The target is the flagellar protein FlgN from Spirochaetota: MDPRTEFVMKLENNLRTGIEVLAELISSQKRMYQAVVARDWVAVQEESDLLRTFTENFQDYESRRKVLLSSYAASHPGLTANAVFYTVSCTFSGEDRDRLNALYRENRRLLVVSKSENDALNRYVVNAKHIVSGILETIVPARKNKIYTRKGAIAQTASECLVVNRSF

The starting binder is a 120-residue nanobody: DVQLVESGGGLVQPGGSLRLSCAASGDTFSLLSMGWYRQAPGKQRELVATINSYGYTYYADSVKGRFTISRDNAKNTVYLQMNSLRPEDTAVYYCNARLLLGGGDTPDYWGQGTLVTVSS

The two are predicted to dock like this:
């Protein structure tokens, strides 16, 4: 297979997977919000676990995309090692460029949606902070050195579940 | 393992409609991200639409406004309603399922495909 065609296929697959993972992340954020409102603490724990999983998955696909872009740029004299997505996609023509750009725009749109969902949940928790925040920390207290927490326990539980937005 | 069986393809005139169905086996359907892909002769397989377990949908620009993806978790089935069909929609349509909880090497499951032909 032509190396350019192989690269386009790999990048498209990465972007498609990013959309799917972000969609699951956003769906879990919405279920988390409803569980908190309903005071369903079993569901809150289950959604917290799913949020963590999808956040890590998205971070992995983001890292893989950065590697793909930098590897492509390194082998193409007209590109720098820090080439951004659109700089790379502009080296392709027609349908390939349009498909890559459409997938990338949807990834970006879903990142904004996820950030909005995080902000809404965080605002709700802060406004009810005395009881709801205490309950959430009781349910998910040991994540700091035991699970996937890199920032320690001082972050809001909902904020830790949205690490993806921080690493964007 | 998940097995996927598509149905509903056929020959239709431009402007016509078809509804594709994909029946999934197994007890993990509610956890799956489902999608439809298509491959026209001489082209690479391309994404048409996806739907996640919560009902979020994504559509390729070429089909947006004409195609609707939906799922019925009780029947383990995903649908693609195709309206205002054009000759360029002619392709083999594949159902796809992914279990995204696994991360990294997330398995893709594919159906055998169903042919849609749009010609006058």

The site is a helical surface that includes target R16, E20, A23, N57, Y61, E106 and L110. The nanobody meets it with CDR2, CDR3 and part of its framework. Numbering is sequential along each chain and follows no antibody scheme. All structures and effects on binding described here come from computation, not experiment.

The first step, Y54F/R98H/G104S, is expected to reduce affinity sharply. Originally, CDR2 Y54 lies against target S27 and R31, while in CDR3, R98 forms a salt bridge with target E20 and the G104 backbone hydrogen-bonds to target Y61. The variant cannot be placed reliably. A shorter, mostly neutral histidine would struggle to keep the salt bridge, but the three changes cannot be separated.

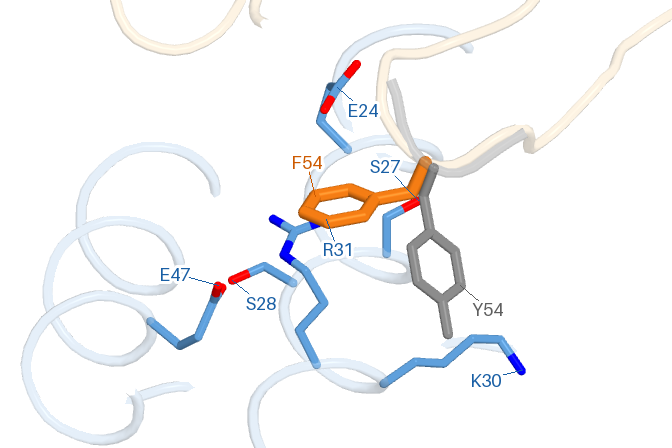
Y54F overlaid on the earlier pose near target S27 and R31, with the old side chain gray, the new one orange and target residues blue. Each close-up shows one of several predicted models, with close polar atoms joined by dashes; some don't hold up in repeat predictions, and the text doesn't count them.

Y56E is expected to reduce affinity greatly. This CDR2 tyrosine rests on target A23 and L110 and hydrogen-bonds to target E106 and R109. No trustworthy pose emerges with glutamate, which plausibly covers the nonpolar patch poorly and brings negative charge close to E106.

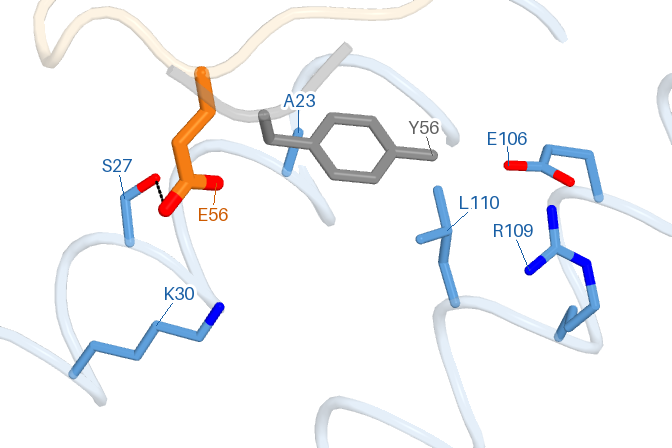
Y56E beside target A23, E106, R109 and L110.

A large reduction in affinity is also expected from L100F. In CDR3, the leucine fits against target E20 and V21, and its backbone bonds to target N57. The variant's placement is uncertain, but a rigid ring may be too bulky for this space.

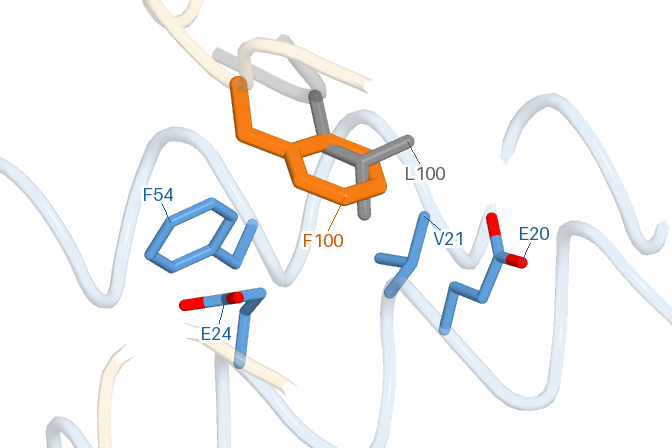
L100F near target E20, V21 and E24.

With Y58N/R98E, affinity is expected to fall steeply. CDR2 Y58 covers target I19, L103 and E106, a span too broad for asparagine, and glutamate at binder 98 would face target E20 with the same charge. Either could explain why no dependable complex is modelled.

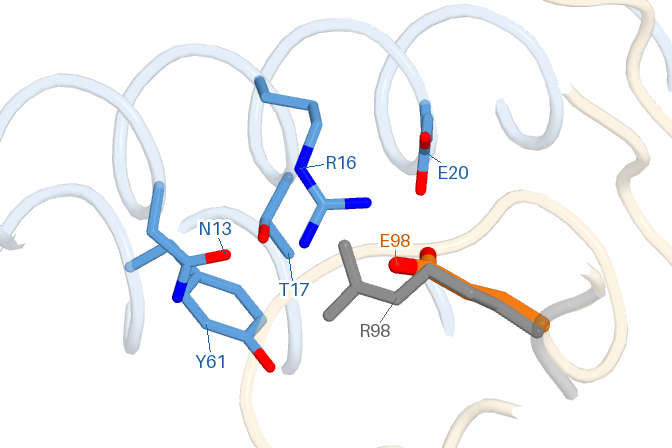
R98E superimposed on the earlier pose, with target R16, T17 and E20.

S53T/R98T/G103E is expected to reduce affinity substantially. Before the changes, CDR2 S53 hydrogen-bonds to target E24, and CDR3 G103 only grazes target N57. The new binding mode is unresolved. Threonine cannot replace the charge of R98, although the added bulk at the other two positions may also matter.

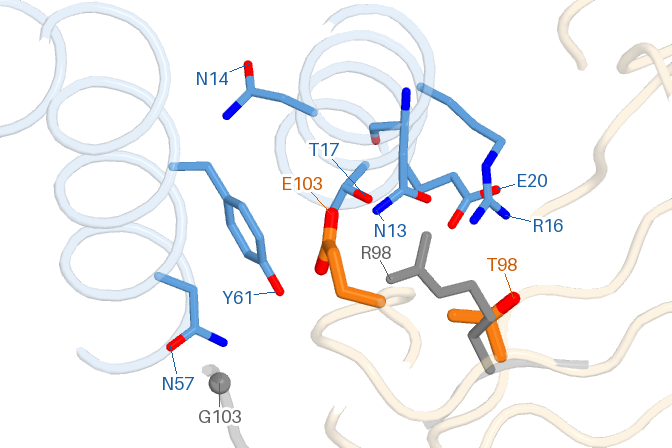
R98T and G103E laid onto the earlier pose, near target T17, E20 and N57.

For T50I/R98Q, the expectation is much lower affinity. CDR2 T50 has only marginal contact with target E20. Glutamine could in principle keep the hydrogen bond from R98 to target T17, but not the salt bridge. With no reliable pose, its effect cannot be distinguished from that of the isoleucine.

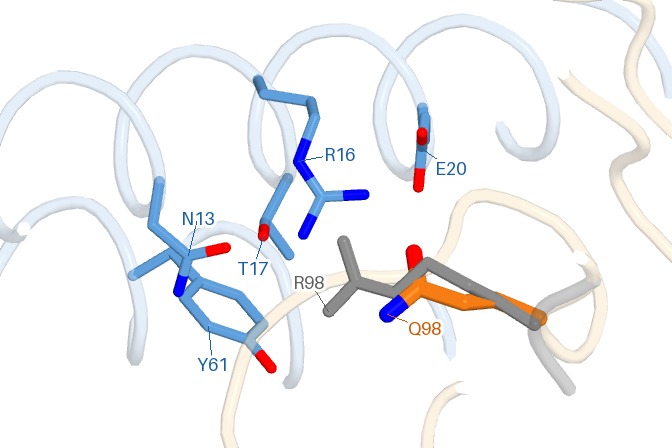
R98Q overlaid on the earlier pose beside target R16, T17 and E20.

Y58D/L101Y is expected to reduce affinity severely, and the variant finds no convincing position. Aspartate replaces the ring that covers target I19 and L103 with a charge near target E106. Tyrosine also enlarges CDR3 L101, which leans on target F54, so either change may be responsible.

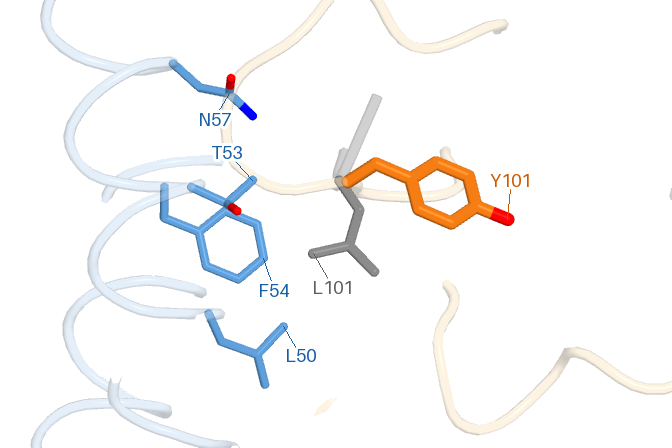
L101Y placed on the earlier pose near target L50, F54 and N57.

The step Y54S/R98T/L101S is expected to bring a major drop in affinity. Three large side chains, which contact target R31, E20 and F54 respectively, become small polar ones. The resulting pose is too uncertain to show which loss counts.

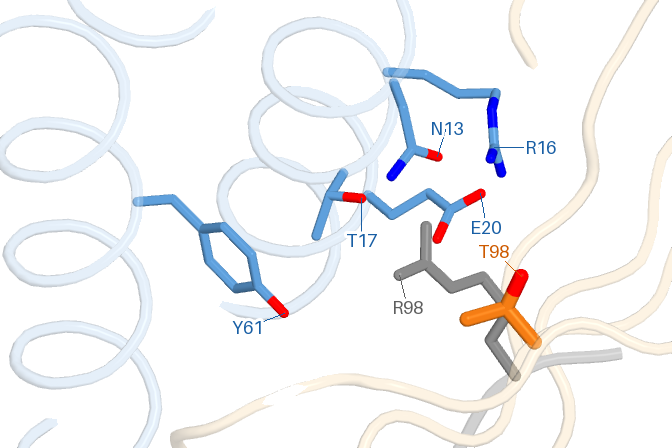
R98T with target N13, R16, T17 and E20.

G102R/G104A is expected to enhance affinity. Binder position 102 goes from having no stable contact to brushing target T53 and N57, while A104 trades the backbone bond to target Y61 for a light touch. Elsewhere, binder Y54 gains a hydrogen bond to target R31, and framework D61 loses its salt bridge with target R105. These contacts do not clearly explain the gain, though replacing two glycines may steady CDR3. This variant becomes the working design.

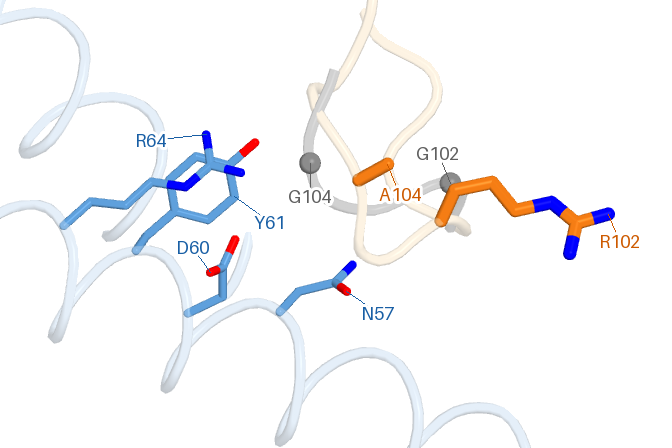
G104A and G102R near target N57, D60, Y61 and R64.

Applied to that design, S53A/Y54K/R98Y is expected to reduce affinity markedly. Alanine removes the hydroxyl that bonds to target E24, lysine puts positive charge near target R31, and tyrosine cannot form a salt bridge with target E20. All are possible causes, as the complex is not reliably modelled.

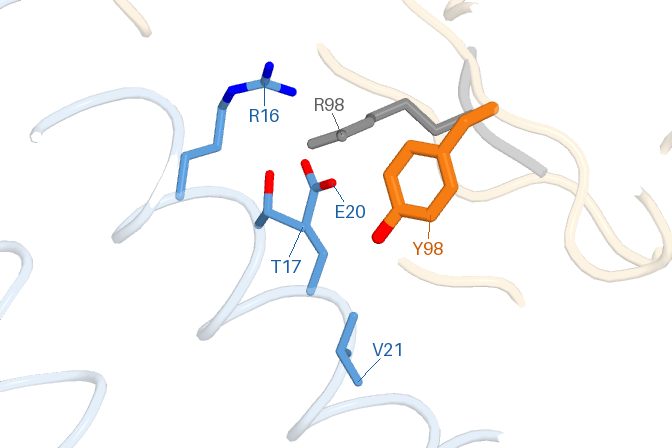
R98Y superimposed on the earlier pose, with target R16, T17 and E20.

Far lower affinity is expected for N52H/G103T/D105S. CDR2 N52 hydrogen-bonds to target S27 and the backbone of target A23, whereas histidine lies against target E20 and A23 without either bond. Binder T103 still only skims target N57, and S105 loses the salt bridge from D105 to target R64. Binder S53 also gives up its backbone bond to target E24. The polar losses seem to outweigh some new packing by binder Y56 and L100.

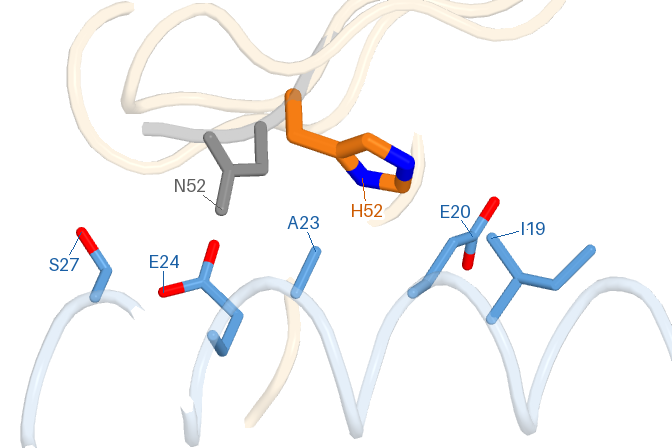
N52H among target E20, A23, E24 and S27.

Y54F/Y56H is expected to reduce affinity. Binder F54 stays against target S27 and R31 but lacks the hydrogen bond to R31. Binder H56 keeps contact with target A23 while losing L110 and the bond to E106, and gains elsewhere do not compensate. Together with Y56E, this suggests that position 56 benefits from the reach of tyrosine, though H56 is not tested alone.

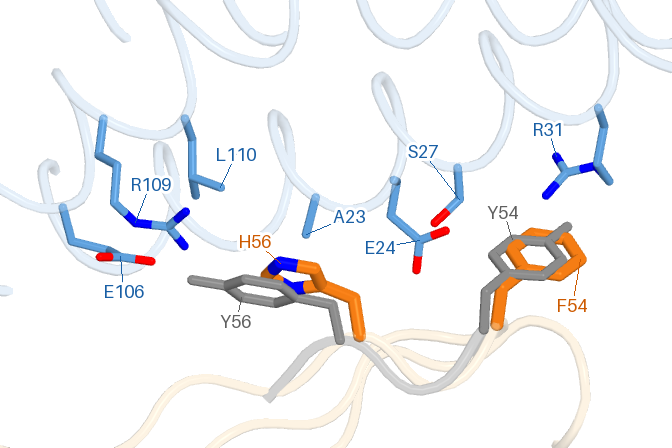
Y56H and Y54F with target A23, R31, E106 and L110.

On its own, R98K is expected to reduce affinity. Lysine preserves the salt bridge with target E20 and remains near the like charge of target R16, but it loses the packing against R16 and T17 and the hydrogen bond to T17. Charge alone therefore appears insufficient, and the flat guanidinium group of arginine, with its several donors, probably serves more partners at once.

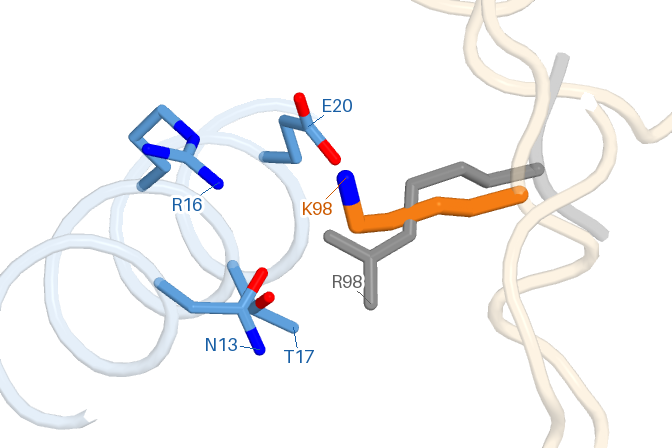
R98K beside target R16, T17 and E20.

L32G is expected to leave affinity essentially unchanged. This CDR1 leucine has no persistent target contact, and glycine merely grazes target E24. Among other shifts, binder S33 gains a hydrogen bond to target E20, while binder N52 loses its packing against target A23 and E24. Gains and losses appear to balance, and the change is not kept.

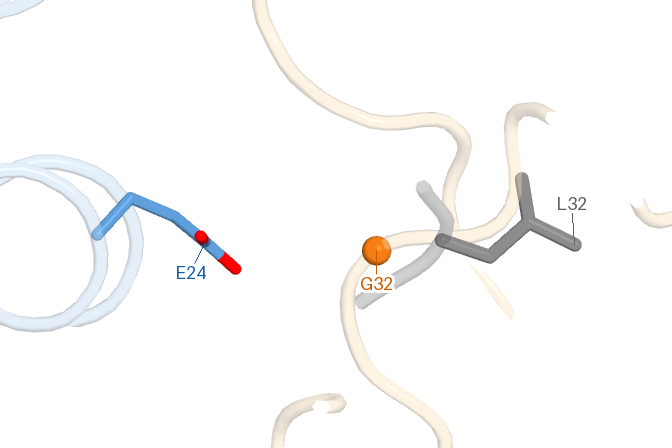
L32G near target E24.

L32G/R102G/P107Y, which restores glycine at 102, is expected to enhance affinity. Neither binder G32 nor CDR3 Y107 holds a steady contact, and G102 only brushes target N57. However, binder S33 now hydrogen-bonds to both target R16 and E20, and binder Y56 reaches target I19, while N52 loses its packing and its bond to target A23. The benefit may come indirectly from loop rearrangement and cannot be assigned to one change. All three pass into the working design.

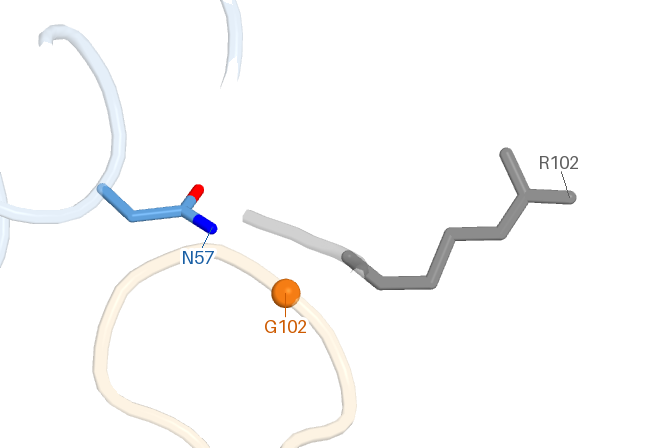
R102G next to target N57.

Y54G is expected to enhance affinity. The tyrosine lies across target E24, S27 and R31, whereas glycine makes no lasting contact. Binder T50 takes up packing against target R16 as framework Y37 relinquishes it. Losing contacts does not itself explain a gain, but glycine may let CDR2 settle more favorably. The ring is evidently dispensable here, and earlier changes at 54 all came with others. G54 joins the working design.

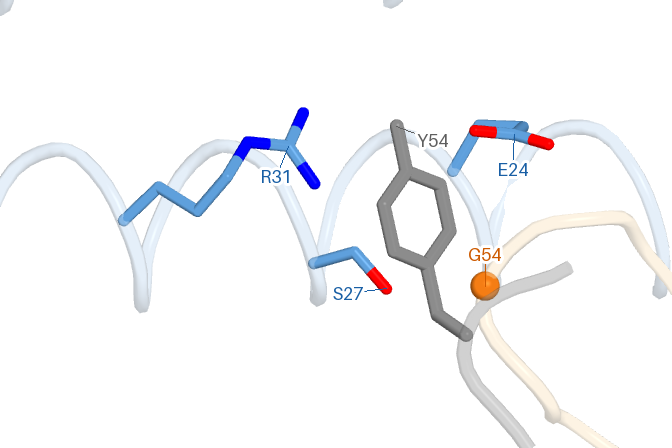
Y54G near target E24, S27 and R31.

Affinity is expected to drop sharply with N52W. By now the asparagine is only in slight contact with target A23 and E24, while tryptophan presses against target I19, E20 and A23 and hydrogen-bonds to E20. Despite some gains elsewhere, binder S33 loses its bond to target R16, T50 its packing on R16, and Y58 its contact with target I19. The large ring seems to win its contacts by displacing more useful ones.

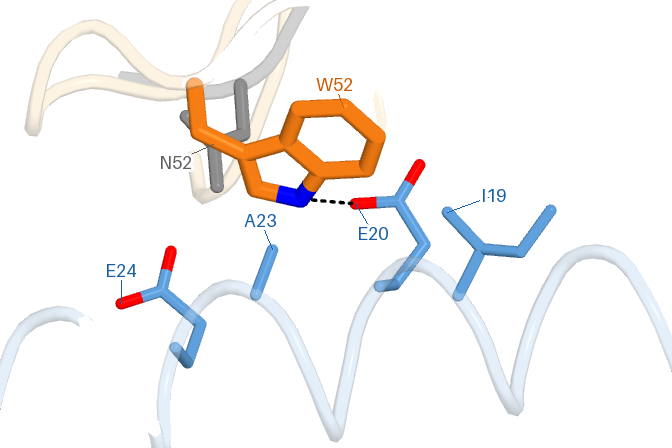
N52W against target I19, E20, A23 and E24.

N52D/A104L is expected to reduce affinity greatly. In the working design, A104 nestles against target D60, Y61 and R64, with a backbone bond to D60. Leucine may overfill this space, and aspartate at binder 52 would add negative charge near target E24. Both explanations are tentative because the variant has no credible pose.

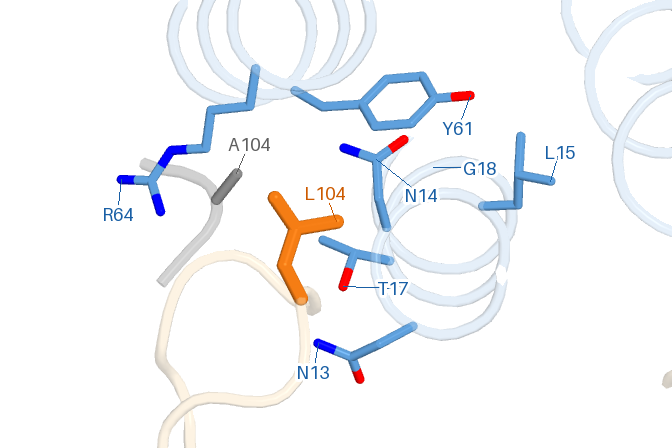
A104L overlaid on the earlier pose, with target T17, Y61 and R64.

The best design carries L32G/Y54G/G104A/P107Y, has a confidently modelled interface and is expected to have much higher affinity than the starting nanobody: DVQLVESGGGLVQPGGSLRLSCAASGDTFSLGSMGWYRQAPGKQRELVATINSGGYTYYADSVKGRFTISRDNAKNTVYLQMNSLRPEDTAVYYCNARLLLGGADTYDYWGQGTLVTVSS

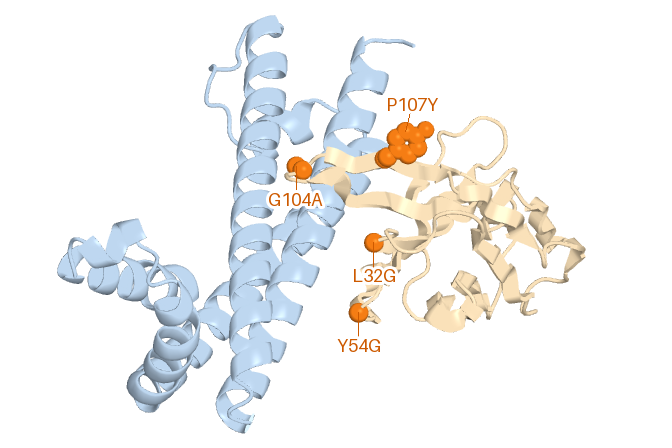
The complete final complex, with the target pale blue, the binder pale orange and side chains that differ from the start as orange spheres.

The predictions favor a binder that surrounds target R16 and E20 with polar partners. Arginine at binder 98 pairs with E20 and bonds to target N13 and T17, and even lysine falls short. Binder S33 bonds to both R16 and E20, while Y37, N96 and D108 also engage R16. Tyrosines at binder 56 and 58 cover the patch formed by target I19, A23, L103 and L110, with Y56 bonding to E106. Binder D105 and K43 add salt bridges to target R64 and E95.

Elsewhere the models prefer modest side chains: glycine at binder 54, asparagine at 52, leucine at 100 and, less certainly, alanine at 104. They argue against bulky rings at 52 or 100, acidic replacements for the tyrosines at 56 and 58, and any tested substitution of R98, although several of these changes are assessed only in combination.